Designing a nanobody against ribosomal RNA small subunit methyltransferase G

A histidine sits in a surface loop of ribosomal RNA small subunit methyltransferase G from Betaproteobacteria, with prolines nearby and hydrophobic strand residues alongside. Its ring offers both a flat face for packing and nitrogens for hydrogen bonds. This patch is the target for a nanobody that is altered one residue at a time, with each variant compared against the incumbent, the best design so far. All structures and binding outcomes here come from a model's predictions, not from measurements.

The target sequence: MQQKLETGIRQLGLDLPAEVTEKLLAYLALLAKWNKVHNLTAVRDPEDMVTLHLLDSLSVLPHVPSGSLLDVGSGAGLPGIVLAICRPDLQVTTIDAVQKKASFMRQAKAELQIDNLQVVAGRVEQFEPEAPFDTVISRAFSEIALFVKLTRHLMAEDGLWLAMKGQMPQEELGAVALKPAKIMSLIVPGLDAQRHLVFLPARQF

The starting nanobody: QLQLVESGGGLVQAGGSMRLSCAASRNIFLPYAGWHRQAPGKQRELVAKIFYEIIYYADSVKGRFTISRDNTKNTVYLQMNSLKVEDTAVYYCAASDSRTGRTYWGQGTQVTVSS

Co-folded model of the target and the binder:
């Protein structure tokens, strides 16, 4: 796991401190332990978890603006916890409706001392934070239109949606009223599949 | 480690113009660059940021300030027009390093707008 992670970090062009890499591995070990009992993720092989969870999340790391970040449908905390560990300049909130997943994320926060992370258990459409978010990210939505609809009330006026998608979502974007500012192709080391990051500004120009 | 050096601050009369520059110490890609300011007794606030093709301005400066960058010089600019006394502050440059994903800050440059 460690060698695969370190190789993938270099292939992504990242340069992360050793203590950050250690926390990422500790997070993955905790996830694997809980997953034996609680079925938090369908990915069972520890080496596949490095690719599909850690490296997939790290592929967006440089593309997230600083400030407040909401990770919607975070599941076991992906990408939100990975981003919180790597980016102390972010104030990260993860939200998931499944209580067991929120319990896991709270355990990870406590054990790894992730001070810039807040975990929310609940439905995102009913979430009422004290302030809107600068960035809202999700890996969980099959449809960008639904992602935007359910989270619009959480978005700062000049904020940004980041949608993590597999295939190029050209046809899907025709149904969304917002124009993307950018669609970025991502390479995830060890993954033979397409990945894209869609940038949707809340303020349309 | 990325170092950011601001320049261009100083004294200017209200209604005047000033251009701030922020030079990065390394020739690397900077996905995020921005300007913040801190007036005496107030919290630091975002003034303007550029993130790839996305540009944001605080409401208090829209139409008066323009952020831009020159990737060949690794330099970010803040053009400030129609300056007001309320714009008086220490201005800080921030930029991200794509290799670490971390944001670095300059030491700041004083802008003083006299009436």
């Amino acid at each position: 796991m460690q060698q695969k992670l370190e190789t993938g970090i270099r292939q992504l062009g990242l340069d992360l401190p050793a203590e950050v890499t250690e926390k990422l591995l500790a997070y993955l070990a905790l996830l694997a332990k809980w997953n034996k009992v609680h079925n938090l993720t369908a990915v069972r092989d520890p080496e596949d978890m490095v690719t599909l969870h850690l490296l997939d999340s790290l592929s967006v790391l440089p593309h997230v603006p600083s400030g407040s970040l909401l990770d919607v449908g975070s599941g076991a905390g992906l990408p939100g916890i990975v981003l919180a560990i790597c980016r102390p300049d972010l104030q990260v909130t993860t939200i998931d409706a499944v209580q067991k997943k929120a319990s896991f994320m709270r355990q990870a926060k406590a054990e790894l001392q992730i001070d810039n992370l807040q975990v929310v258990a609940g439905r995102v459409e009913q979430f009422e934070p004290e302030a809107p978010f600068d960035t809202v990210i999700s890996r969980a939505f099959s449809e960008i239109a639904l992602f935007v609809k359910l989270t619009r009330h959480l978005m700062a006026e000049d904020g940004l949606w980041l949608a993590m998608k597999g295939q190029m979502p050209q046809e899907e974007l025709g149904a969304v009223a917002l124009k993307p500012a950018k669609i970025m192709s991502l390479i995830v080391p060890g993954l033979d599949a397409q990945r894209h990051l869609v940038f949707l500004p809340a303020r349309q120009f | 480690q990325l170092q950011l050096v601001e320049s261009g601050g100083g004294l200017v009369q209200a209604g005047g113009s000033m251009r701030l520059s922020c030079a990065a110490s390394r020739n690397i890609f900077l996905p995020y660059a921005g300007w913040h300011r801190q007036a005496p007794g107030k919290q630091r606030e975002l003034v303007a940021k550029i993130f790839y093709e996305i540009i944001y301005y605080a409401d208090s400066v829209k139409g008066r300030f323009t952020i831009s960058r020159d990737n060949t010089k690794n330099t970010v600019y803040l053009q400030m027009n129609s300056l007001k006394v309320e714009d008086t502050a220490v201005y800080y440059c921030a930029a991200s390093d794509s290799r670490t994903g971390r944001t670095y800050w300059g030491q700041g440059t004083q802008v003083t707008v006299s009436s």

Numbering runs sequentially along each chain, without an antibody scheme. At the start, the binder's CDR2 loop lies over target H63 and the neighbouring strands, while CDR3 reaches target D15, R87 and D89.

1. What does R99N do in the binder's CDR3? Predicted binding is weaker. The arginine's backbone hydrogen-bonds to the backbone of target D15, and with asparagine the nanobody cannot be placed reliably. Asparagine has the same backbone atoms, so that bond alone does not explain the loss.

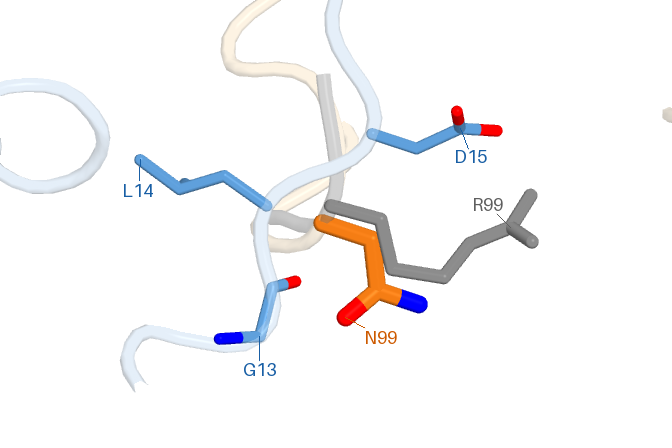
R99N is shown near target G13, L14 and D15, with the old side chain in gray, the new one in orange and target residues in blue. In every panel, a dashed line is a polar contact in that particular model; the discussion ignores those that don't recur across predictions.

2. How does Y52F, in CDR2, fare? It brings a large predicted loss. The tyrosine hydrogen-bonds to target H63 and rests against H63, K182, M184 and F199, whereas the variant has no dependable bound structure. Phenylalanine keeps the ring and lacks only the hydroxyl, which suggests that the bond to the histidine matters.

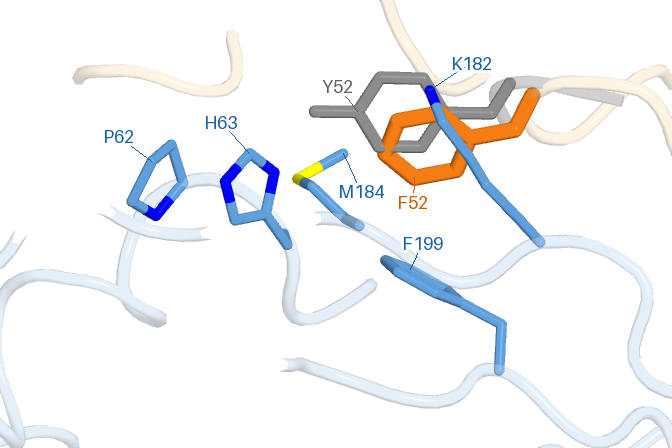
Y52F is shown among target P62, H63, K182, M184 and F199.

3. What follows from Y32S in CDR1? The change is predicted to impair binding severely. The tyrosine only grazes target S66, yet with serine the binder's placement becomes uncertain. The contacts do not account for this, though the ring may help support the binder's own loops.

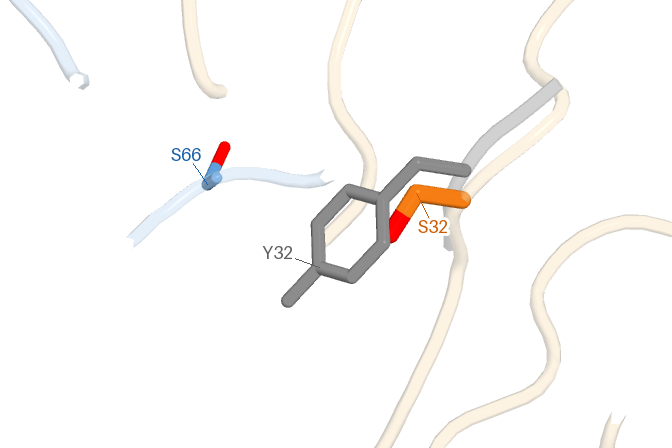
Y32S appears beside target S66.

4. And G101W, in CDR3? The predicted effect is strongly negative. The glycine's backbone hydrogen-bonds to target R87, and no convincing complex emerges with tryptophan. The loop may need glycine's flexibility, or simply lack room for so large a ring.

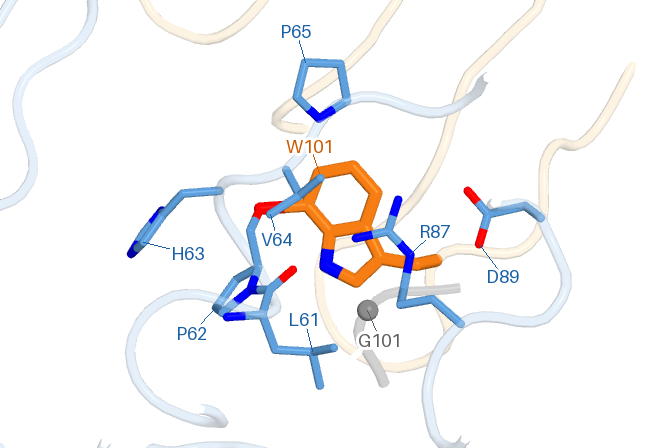
G101W is shown with target L61 through P65, R87 and D89.

5. Does F51Y, in CDR2, make a difference? Predicted binding is about the same, and the starting design remains the incumbent. Both rings nestle against target H63, P65, L160 and F199, and tyrosine adds a hydrogen bond to the backbone of H63. That bond may only repay the cost of taking the hydroxyl out of water.

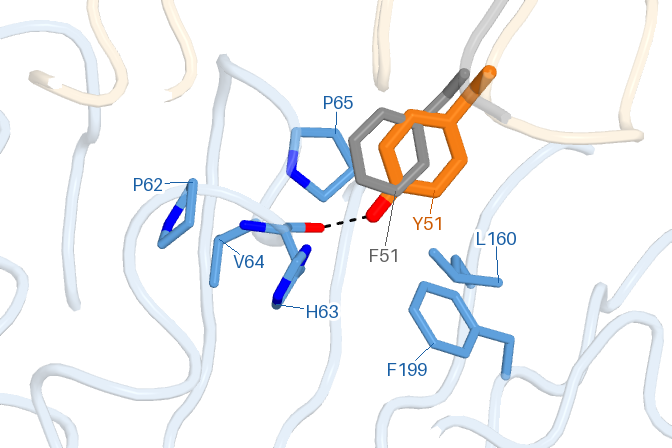
F51Y is drawn with target residues including H63, P65, L160 and F199.

6. What about F51N at the same position? Predicted binding is far weaker. A small polar amide replaces the ring that lies against target H63, P65, L160 and F199, and the model finds no arrangement it trusts. Given the neutral result with tyrosine, this largely hydrophobic patch seems to need a big ring to cover it.

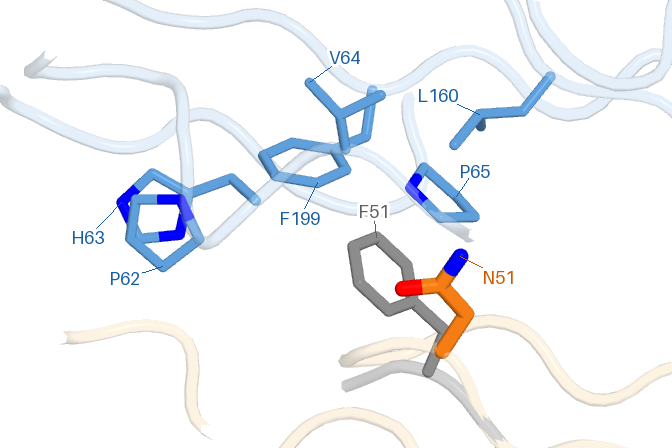
F51N is laid onto the earlier design's pose, near target H63, P65, L160 and F199.

7. Where does R99I lead? It leads to a large predicted loss. The backbone bond from binder R99 to target D15 cannot be followed into the variant, whose position on the target is unclear. Isoleucine branches close to the backbone and may strain the loop, but asparagine also loses ground here, so something about arginine itself probably counts.

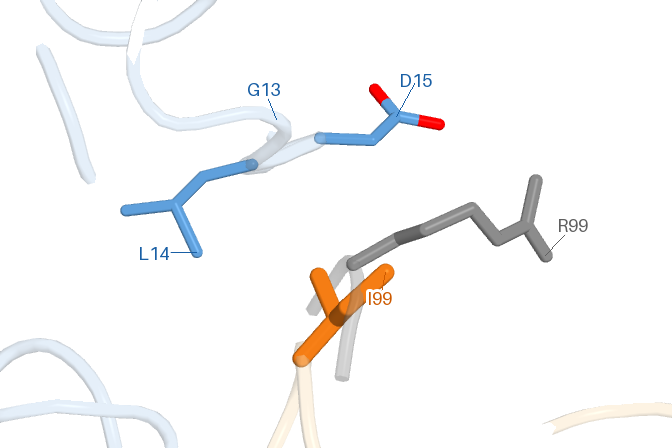
R99I is shown next to target G13, L14 and D15.

8. What happens with Y56F in CDR2? The change is predicted to improve binding, and this variant becomes the incumbent. The tyrosine leans on target D158, while phenylalanine touches both D158 and R203. Elsewhere, binder K49 gains packing and a salt bridge with target D158, binder R99 gains a salt bridge with target D15, and binder T103 loses its hydrogen bond to target D89. Unlike the hydroxyl of binder Y52, this one has no hydrogen bond to the target, and removing it may let the nearby charges pair more easily.

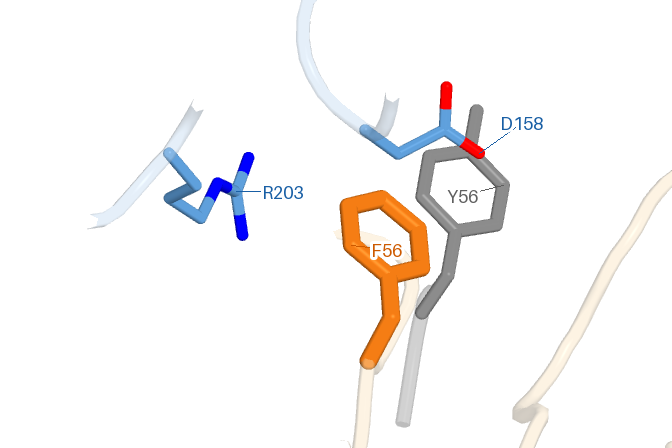
Y56F is shown with target D158 and R203.

9. How does F51Y behave with F56 in place? The predicted effect is again neutral, so the incumbent keeps F51. Tyrosine preserves the packing against target H63, P65, L160 and F199 and bonds to the H63 backbone, while binder R102 loses contact with target P88. An extra hydrogen bond does not automatically make a better interface.

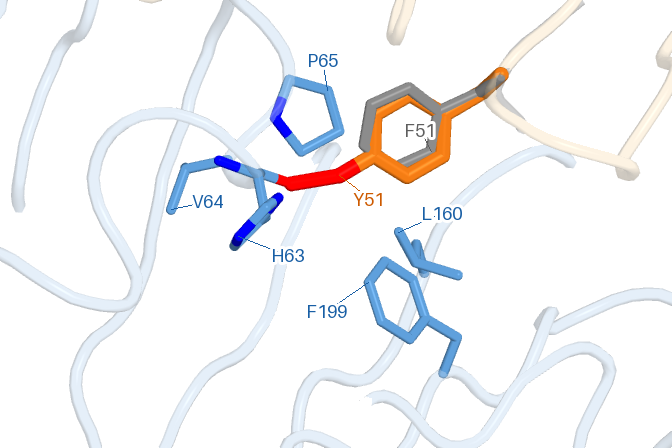
F51Y, in the design carrying F56, is shown among target H63, V64, P65, L160 and F199.

10. What is the effect of R99Y? Predicted binding is much weaker. In the incumbent, the arginine holds target D15 through both a backbone hydrogen bond and a salt bridge, but the tyrosine variant has no reliable placement. A neutral ring cannot supply that charge pair, and its bulk may also suit the loop poorly.

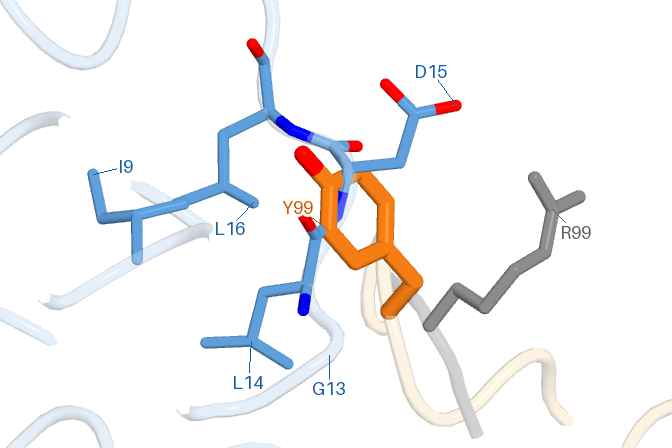
R99Y is laid onto the earlier design's pose, beside target I9 and G13 through L16.

11. How does E53Y, in CDR2, turn out? The predicted loss is large. The glutamate forms a salt bridge with target K182, and with tyrosine the complex is too uncertain to read. The likely cost is the missing negative charge opposite the lysine.

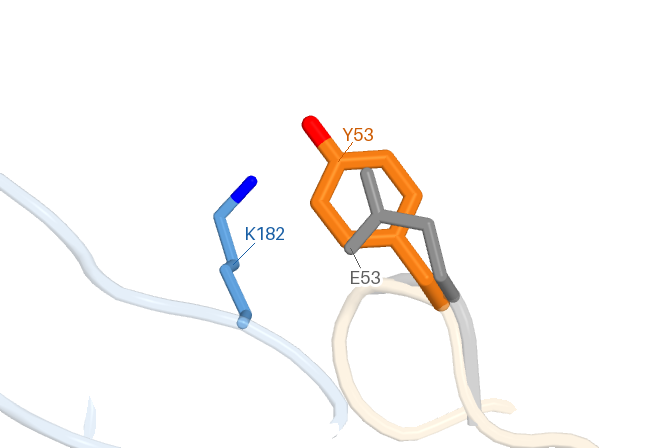
E53Y is overlaid on the earlier design's pose, with target K182.

12. What does E53K do there? It is predicted to impair binding sharply, again leaving no trustworthy structure. Lysine gives up the salt bridge and would bring a positive charge close to target K182. Since neutral tyrosine also fares badly, losing the acid may be explanation enough, even without repulsion.

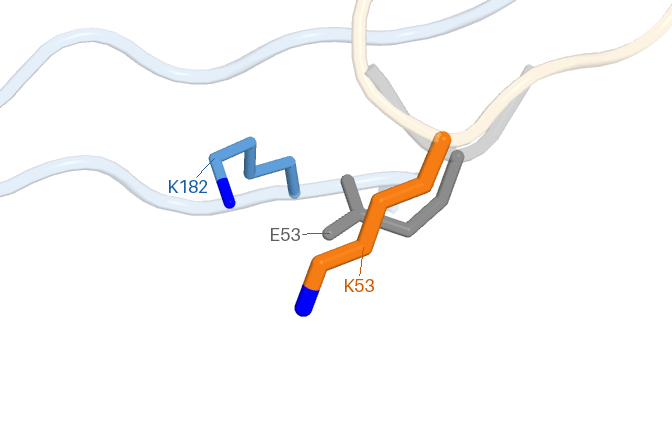
E53K is laid onto the earlier design's pose, near target K182.

13. Back in CDR3, what comes of R99Q? The predicted effect is negative. Glutamine retains the backbone hydrogen bond with target D15 but loses the salt bridge. Charge probably contributes in this design, although it cannot be assumed to explain every loss at this position, since the starting design also prefers arginine and has no such bridge.

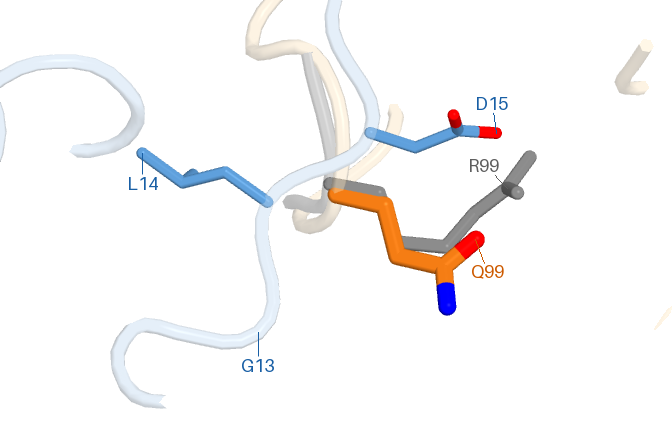
R99Q is shown alongside target G13, L14 and D15.

14. What does S98M do one position earlier? It brings a large predicted gain and becomes the incumbent, with F56 carried along. The serine only brushes target L14 and P62, whereas methionine settles against P62 and P65 and makes a backbone hydrogen bond to target R87. The nanobody also shifts. Binder R99 trades its backbone bond and salt bridge with target D15 for packing against L14, and binder K49 loses its packing on target D158 but keeps the salt bridge. A flexible, nonpolar side chain suits the proline rings, and that fit plausibly outweighs the lost contacts.

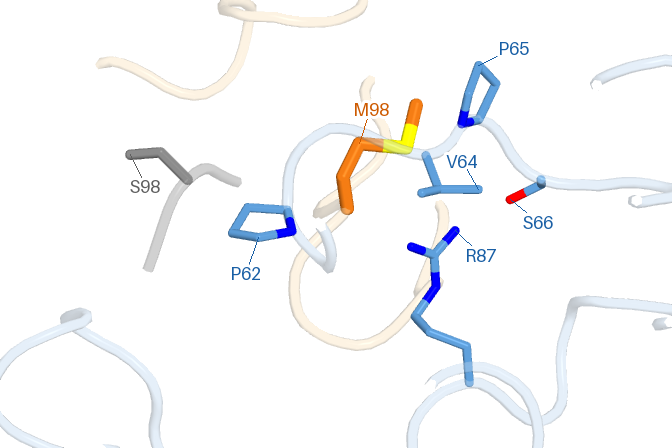
S98M is shown with the old binder laid onto the new pose, among target P62, V64, P65, S66 and R87.

15. How does R99N fare in this shifted arrangement? Predicted binding is far weaker, and the incumbent stands. Arginine now lies along target L14 and P62, while the shorter asparagine reaches only L14. With no salt bridge to D15 left to lose, the result suggests that arginine's length is useful as packing surface.

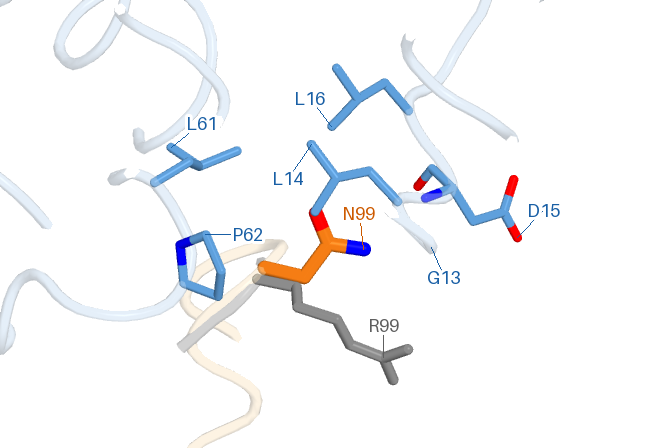
R99N, in the design carrying M98, is shown with target G13 through L16, L61 and P62.

The best design overall carries Y56F and S98M. Its predicted binding is far stronger than that of the starting nanobody, though confidence in the modelled interface is only moderate.

The final sequence: QLQLVESGGGLVQAGGSMRLSCAASRNIFLPYAGWHRQAPGKQRELVAKIFYEIIFYADSVKGRFTISRDNTKNTVYLQMNSLKVEDTAVYYCAASDMRTGRTYWGQGTQVTVSS

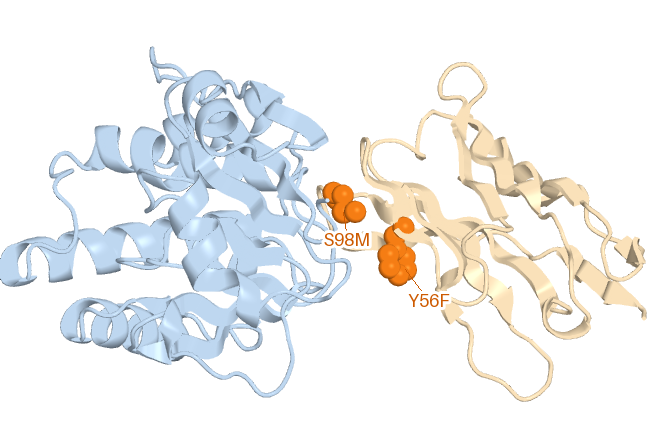
The final complex is shown with the target in pale blue, the binder in pale orange and the side chains changed by Y56F and S98M as orange spheres.

The predictions favor a binder that covers the region around target H63 with aromatic rings from CDR2. Binder position 51 takes phenylalanine or tyrosine, while position 52 wants tyrosine, apparently for its hydrogen bond to the histidine. Binder I54, never varied, rests on target A181 and P201. Around this core, the favored residues are glutamate at binder 53, opposite target K182, and phenylalanine at binder 56, against target D158 and R203, with binder K49 pairing with D158.

In CDR3, the predictions favor methionine at 98 against target P62 and P65, and arginine at 99 along target L14 and P62. No replacement tried for that arginine matches it. The other changes to avoid are a small polar residue at binder 51, removal of the hydroxyl at 52, loss of the acid at 53, tryptophan in place of G101, and serine in place of Y32, even though that tyrosine hardly meets the target.